User: The target is the DUF2283 domain-containing protein from Candidatus Methanodesulfokores washburnensis.

Target sequence: MVQKTDTLLKIDVEGLLRTIEERYRINIPRKVVMMDYDEETGSLFIKFMHEDIAEGEPTEDGLVIFHFSRNGDIVAVEITDISLL

Starting binder sequence: SVYYEKSSTVKFGNDVTFTITAPYAIDAVLLKDKNRWMGFAAGEEEFTANGKEFTIRVEREGNTLIVTIEHDGETKEERFDLPPEQ

Computed backbone of the complex, before any changes:
Amino acid sequence: MVQKTDTLLKIDVEGLLRTIEERYRINIPRKVVMMDYDEETGSLFIKFMHEDIAEGEPTEDGLVIFHFSRNGDIVAVEITDISLL
Amino acid sequence: SVYYEKSSTVKFGNDVTFTITAPYAIDAVLLKDKNRWMGFAAGEEEFTANGKEFTIRVEREGNTLIVTIEHDGETKEERFDLPPEQ
């Protein structure tokens, strides 16, 4: 749970990324260029490169969407609700 | 070291207002739009807010962050003088 003020700065992004890597057995980049957090839904979008997203692949449990470039690189991860991880 | 958050407000037309915050800790800027928090590191990105597409550019020159937001030919620039790093 994150406090309302400076909400994005208080999110443990590294912890979330490590959890995703372990749960879904995938390697995730660590250079972050953009993040987008919606405090009403708990949705957090984390982008690692400026390239366009070509396709998204949701996980079977619906908790995460992996967004890929045309070349198959992970451009972003989208967490449906950070409180569920 | 002690760092202070600095904020500025930019408007596009009559109906879109962003609060821009330049927190030292992440070396980035925060844009707040309603219940949505967006963080941008140095570089250029596109984003959508209130059904409109924007481009943001964040540049650091010494202890100054230069934030440029553009929509439909309208450009707003804000500068944040940050304390020196310790």
């Amino acid at each position: 749970m994150v406090q309302k003020t400076d909400t994005l700065l208080k999110i443990d992004v590294e912890g979330l990324l490590r959890t995703i890597e372990e749960r879904y057995r995938i390697n995730i980049p660590r250079k972050v260029v953009m993040m987008d957090y919606d405090e009403e839904t708990g949705s957090l979008f984390i982008k690692f490169m400026h390239e366009d997203i070509a396709e998204g692949e949701p996980t079977e449990d619906g908790l995460v969407i992996f967004h890929f470039s045309r070349n198959g690189d992970i451009v972003a991860v989208e967490i449906t609700d950070i409180s569920l991880l | 070291s002690v760092y202070y958050e600095k904020s500025s407000t930019v408007k596009f037309g009559n109906d879109v207002t962003f609060t821009i915050t330049a927190p030292y800790a992440i070396d980035a800027v925060l844009l707040k739009d309603k219940n949505r928090w967006m963080g941008f590191a140095a570089g250029e990105e596109e984003f959508t807010a209130n059904g409109k597409e924007f481009t943001i550019r964040v540049e650091r020159e010494g202890n100054t962050l230069i934030v440029t937001i553009e929509h439909d030919g309208e450009t707003k620039e804000e500068r944040f003088d940050l304390p020196p790093e310790q």

All structures and binding outcomes here are computed predictions, not measurements.

For the first trial, classify the effect of the binder mutation K32->R on binding as increased, decreased or unchanged.

Model: Essentially unchanged, as predicted. Position 32, on the binder's third strand, makes no lasting target contact as lysine or arginine. The starting design remains the baseline.

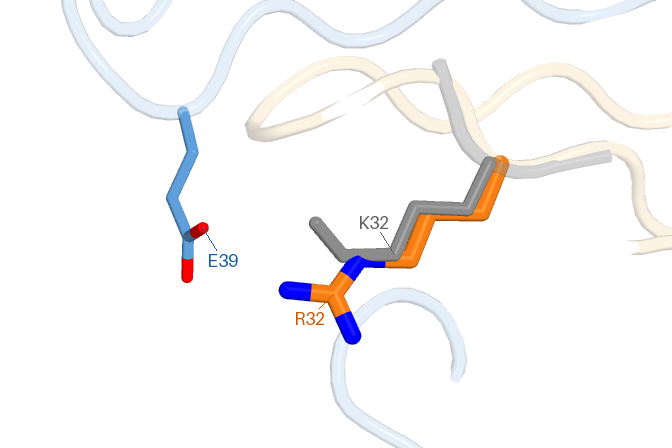
K32->R near target E39, with the old side chain gray, the new one orange and target residues blue. Throughout, dashed lines are the polar contacts of just the one model drawn; the text goes by what most predictions agree on, which may be fewer bonds.

User: Does binding survive A41->G intact?

Model: No, it is predicted to weaken. A41, on the binder's fourth strand, hydrogen-bonds backbone to backbone with target V33 and rests against it. The glycine variant has no reliable placement. Removing the methyl group probably costs packing and makes the strand floppier.

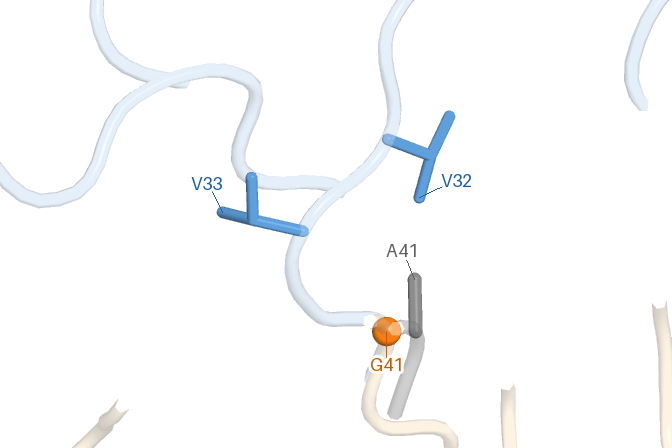
A41->G beside target V32 and V33.

User: Would you expect E45->I to destabilise the complex?

Model: Yes, it is likely destabilised severely. E45, on the binder's fifth strand, forms a salt bridge with target K47 and a hydrogen bond with H50. Isoleucine can provide neither, which may explain why no convincing complex emerges.

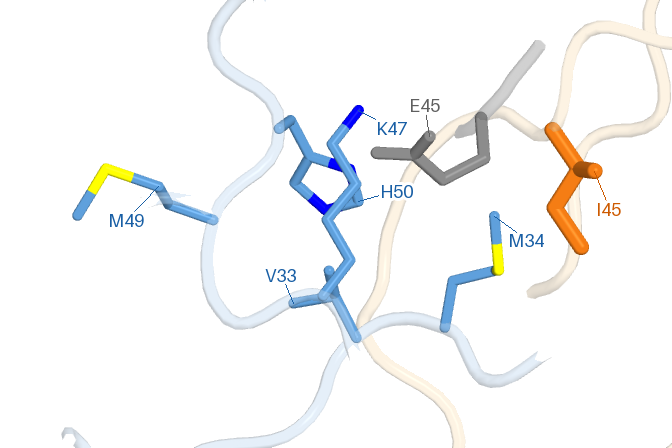
E45->I overlaid on the earlier pose, near target M34, K47 and H50.

User: L30->K, W37->F, G43->K and E44->D together: good idea or bad idea for binding?

Model: Bad idea; predicted binding drops. In the baseline, binder L30 sits against target L8 and L9, while W37 lies along T5, T7 and Y37 and hydrogen-bonds to E39. Binder G43 and E44 lie by target H50. A charge beside the leucines could be costly, but the variant's placement is uncertain and no mutation is isolated.

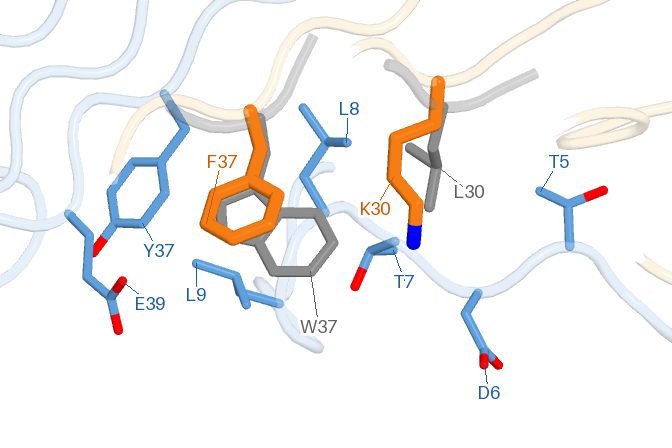
W37->F and L30->K near target T7, L8, L9, Y37 and E39.

User: Does combining P23->A, F40->Y, E44->R and E45->K reduce binding?

Model: Yes, the predicted reduction is large, with no dependable binding arrangement. Binder P23 has no stable target contact, but F40 covers target M34. Reversing the charges at binder positions 44 and 45 removes the salt bridge and may repel target K47, though any of the mutations could contribute.

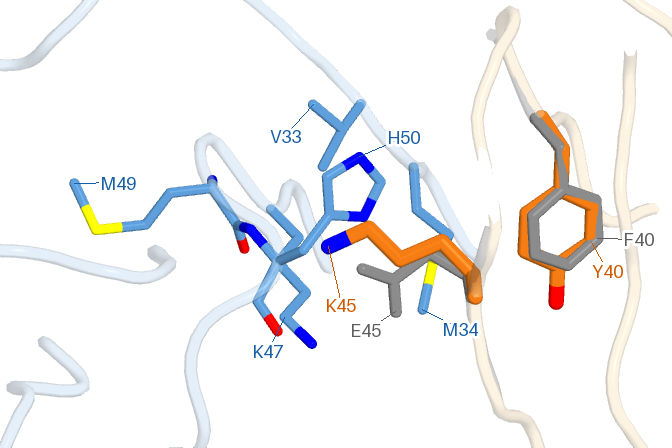
E45->K and F40->Y overlaid on the earlier pose, near target M34, K47 and H50.

User: Assess whether N35->V is likely to gain or lose affinity.

Model: Likely to lose a great deal. N35, in the loop before the binder's fourth strand, pairs its backbone with target E39 and hydrogen-bonds to E40. The valine variant cannot be placed with confidence. Valine has no polar group to offer this acidic patch and may fit the turn poorly.

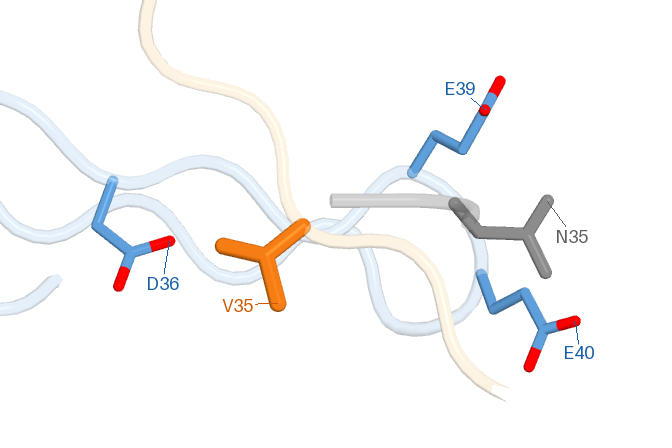
N35->V overlaid on the earlier pose, near target D36, E39 and E40.

User: How would you classify binding with R36->I, G39->Y, F40->N and E44->Q?

Model: Greatly decreased in the prediction, which settles on no clear complex. In the baseline, binder R36 forms a salt bridge with target D36, G39 pairs with M35, F40 covers M34, and E44 has a backbone hydrogen bond to H50. Losing both charge pairing and hydrophobic cover is a plausible cause, but the effects cannot be separated.

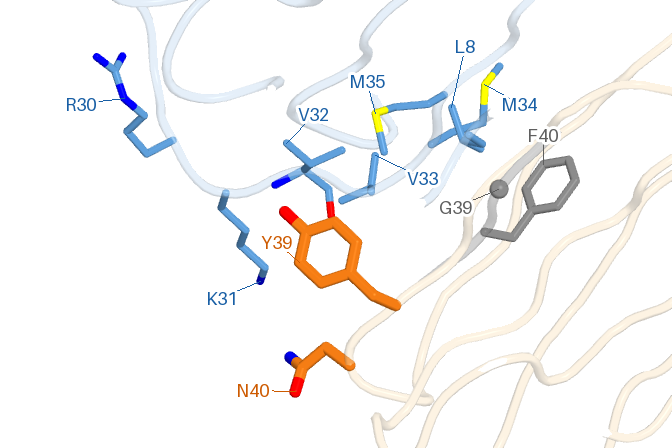
G39->Y and F40->N overlaid on the earlier pose, near target V32, M34 and M35.

User: Does binding come through G39->F intact?

Model: Yes, and it is predicted to improve. Glycine, in the binder's fourth strand, offers only backbone hydrogen bonding to target M35. Phenylalanine keeps that and adds packing against target V32, M34 and M35, apparently covering hydrophobic surface that glycine leaves bare. This variant becomes the baseline.

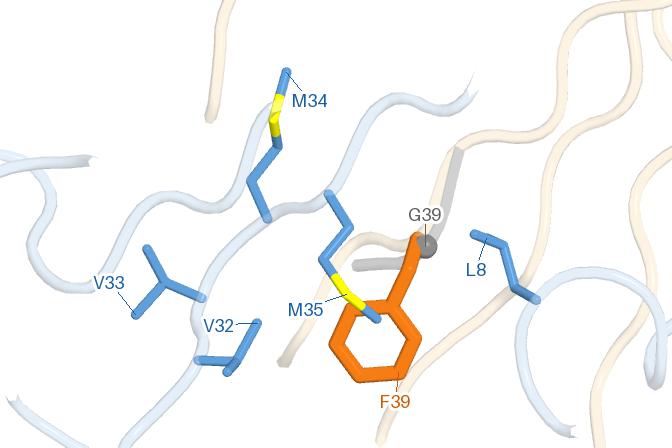
G39->F beside target L8, V32, M34 and M35.

User: Would you expect F39->E, F40->W, A41->M and G43->I to destabilise the complex?

Model: Yes, major destabilisation is likely, and the binder's position becomes uncertain. Binder residues 39 to 41 normally lie along the target's hydrophobic stretch from V32 to M35. Glutamate brings a charge there while the other mutations add bulk; either could be responsible.

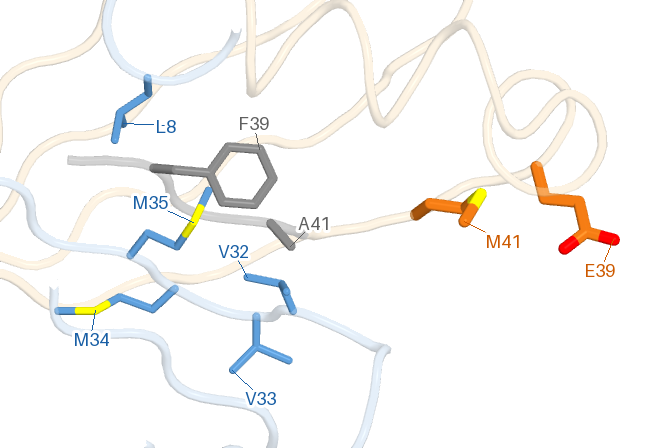
F39->E and A41->M overlaid on the earlier pose, near target V32, V33, M34 and M35.

User: Is E44->D on its own a good or bad idea?

Model: Neither, really. Predicted binding holds steady. Both residues make a backbone hydrogen bond with target H50, so side-chain length seems unimportant. The baseline keeps E44.

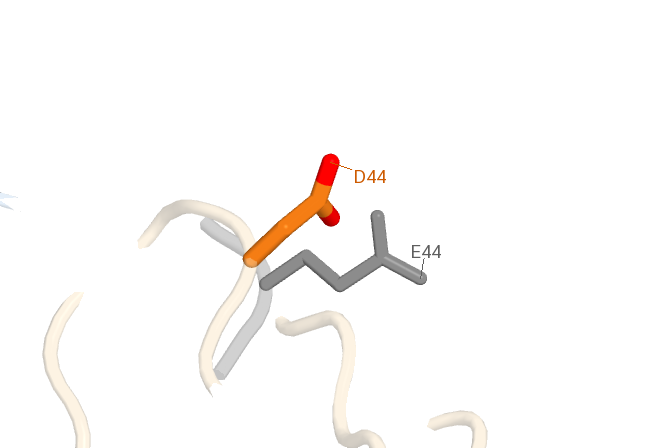
E44->D, with no target residue close enough to draw.

User: Does E45->V reduce binding?

Model: Yes, the prediction is weaker. Valine only grazes target M34 and H50, losing the salt bridge to K47 and the hydrogen bond to H50. Binder R36 gains contact with target D38, evidently too little to compensate. As with isoleucine, a branched hydrophobic residue seems a poor substitute here.

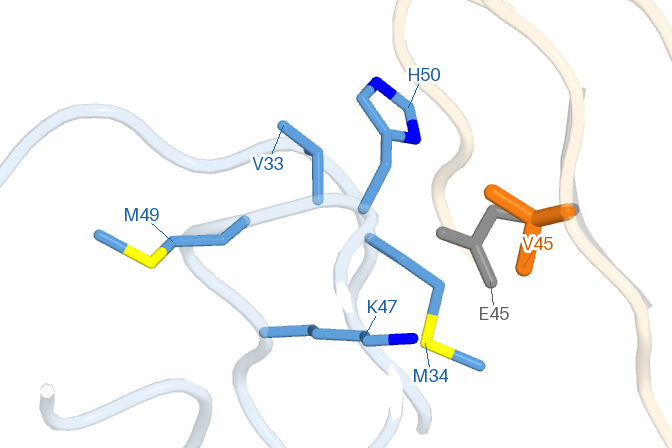
E45->V near target M34, K47 and H50.

User: Is A41->L likely to gain or lose affinity?

Model: Likely neither. Leucine keeps alanine's backbone pairing and packing with target V33. Given the glycine result, the position seems to need a side chain but gain nothing from a larger one. The baseline keeps A41.

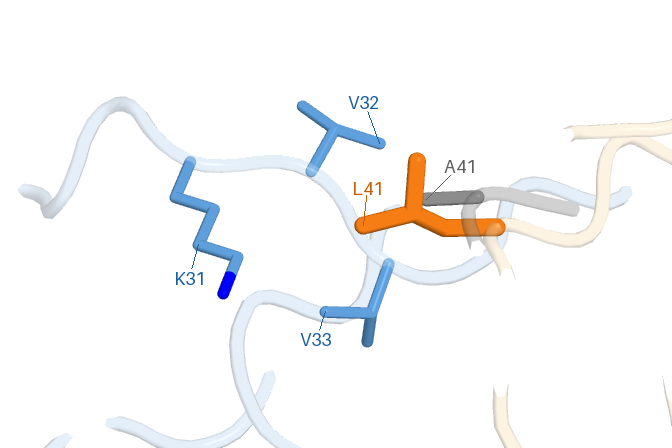
A41->L beside target K31, V32 and V33.

User: Classify the combined effect of Y3->I, W37->L, F39->Y and E45->A.

Model: Predicted binding is about unchanged, so the baseline stays. Binder A45 loses the interactions with target K47 and H50, and L37 loses the hydrogen bond to E39 while keeping its backbone pairing with Y37.

Meanwhile, binder Y39 retains phenylalanine's contacts and reaches target T5 and L8. Binder I3 newly meets target K4 and T7, and binder P23 and I26 meet L8. This extra packing may offset the losses, so the E45 salt bridge is not indispensable in every setting.

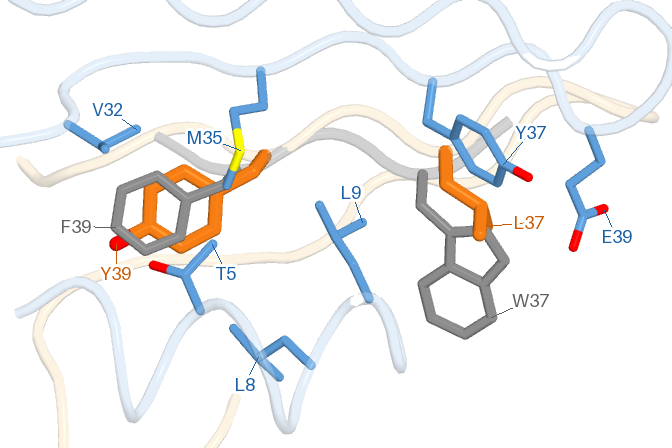
W37->L and F39->Y near target L8, L9, V32, M35, Y37 and E39.

User: Does binding survive N35->Y intact?

Model: No, it is predicted to weaken sharply, leaving no trustworthy complex. Asparagine's hydrogen bonds with target E39 and E40 seem hard to replace. With both valine and tyrosine faring badly, this loop probably needs asparagine's compact polar group or its ease in turns.

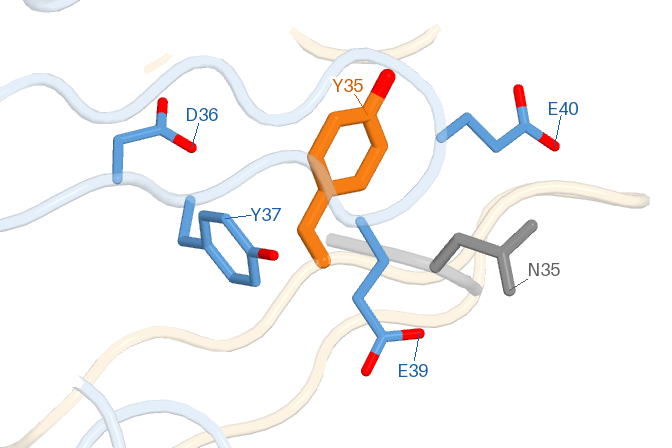
N35->Y overlaid on the earlier pose, near target Y37, E39 and E40.

User: Would you expect W37->V to destabilise the complex?

Model: No, it is likely stabilised, and this becomes the baseline. Valine keeps the backbone pairing with target Y37 and the packing against L8 and E39, but gives up tryptophan's contact with T7 and hydrogen bond to E39. Binder V2 also gains contact with target L9. The contacts alone do not explain the improvement; valine's preference for strands may help.

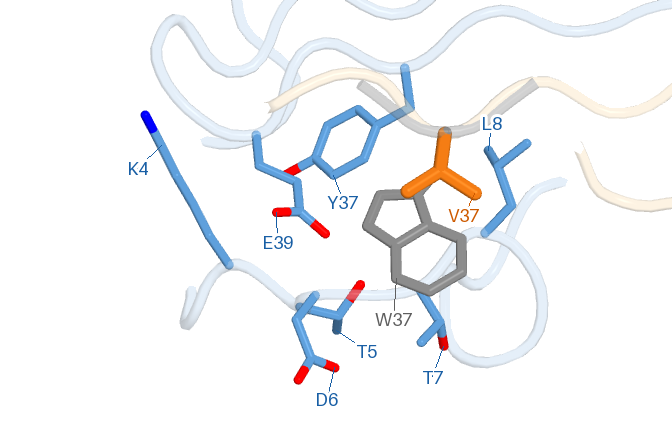
W37->V near target T7, L8, Y37 and E39.

User: What about E85->L: good or bad for binding?

Model: Neither; computed binding stays about level. Position 85, in the binder's tail, engages the target with neither side chain. Binder V2 loses its contact with target L9, suggesting that contact matters little. The mutation is not kept.

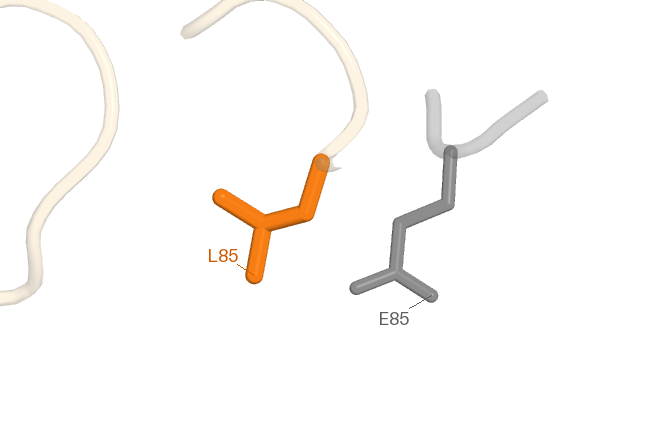
E85->L, with no target residue near enough to show.

User: Does K32->R reduce binding on the current baseline?

Model: No, predicted binding holds. Lysine only brushes target D6 and E39. Arginine forms a salt bridge with E39 but also approaches the positively charged target K4, so attraction and repulsion may cancel. The baseline is unchanged.

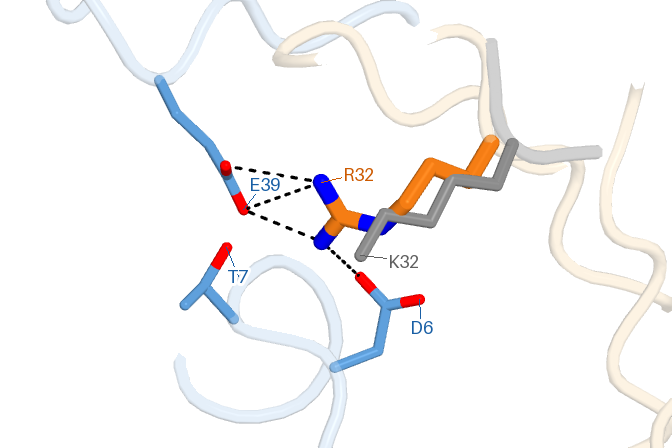
K32->R near target D6, T7 and E39.

User: Assess whether R36->V is likely to gain or lose affinity.

Model: Likely to lose heavily. Arginine, on the binder's fourth strand, forms a salt bridge with target D36 and lies against D38, whereas valine makes no lasting contact. The binder shifts, and its N35 and V2 lose hold of target E40 and L9, respectively. The long, positive side chain appears to anchor it on this acidic patch.

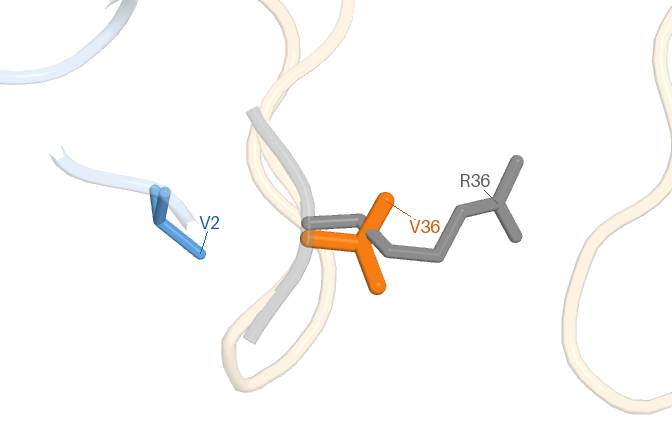
R36->V with the old binder overlaid on the new pose, showing target V2.

User: Classify the effect of T19->E, K32->R, D33->Y and E46->T together.

Model: Increased, in the prediction, making this the baseline. Binder positions 19, 33 and 46 have no stable target contact before or after. Binder R32 forms a salt bridge with target E39 and now hydrogen-bonds to the backbone of K4. Since K32->R alone is neutral in both its trials, it cannot take sole credit. The others may act indirectly, but the contacts do not show how.

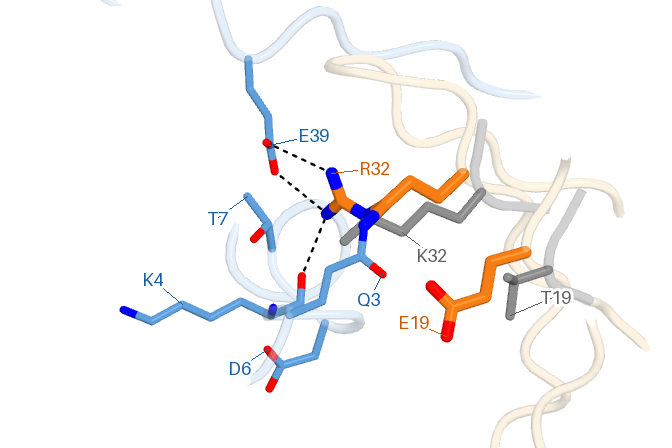
K32->R and T19->E, with target K4, D6, T7 and E39.

User: Which design is best overall?

Model: That one, carrying T19->E, K32->R, D33->Y, W37->V, G39->F and E46->T. It is predicted to bind far better than the starting design, with a confidently modelled interface.

Final binder sequence: SVYYEKSSTVKFGNDVTFEITAPYAIDAVLLRYKNRVMFFAAGEETFTANGKEFTIRVEREGNTLIVTIEHDGETKEERFDLPPEQ

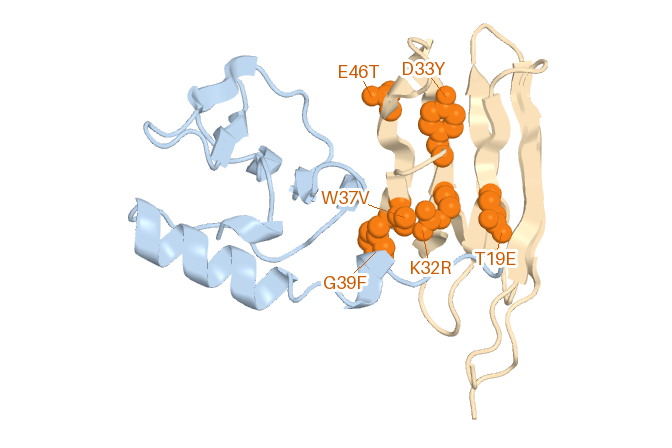
The final complex, with the target pale blue, the binder pale orange and side chains that differ from the start as orange spheres.

User: What does this target want from a binder?

Model: The predictions favor extending the target's sheet, with binder positions 35, 37, 39 and 41 pairing backbones with target E39, Y37, M35 and V33, respectively.

Along that strand, they favor hydrophobic side chains: valine over tryptophan at binder position 37, an aromatic ring at 39 against target V32 and M35, and alanine or leucine at 41. Binder F40 covers target M34 and L30 meets L9, though neither is tested alone.

At the ends, they favor polar partners: binder N35 by target E39 and E40, R36 against D36, and E45 against K47 and H50. Binder R32 suits target E39 but brings no predicted gain alone, and position 44 accepts either acidic residue.

The changes to avoid, on these predictions, are valine or tyrosine at binder position 35, loss of the arginine at 36, glycine at 41, and valine or isoleucine at 45.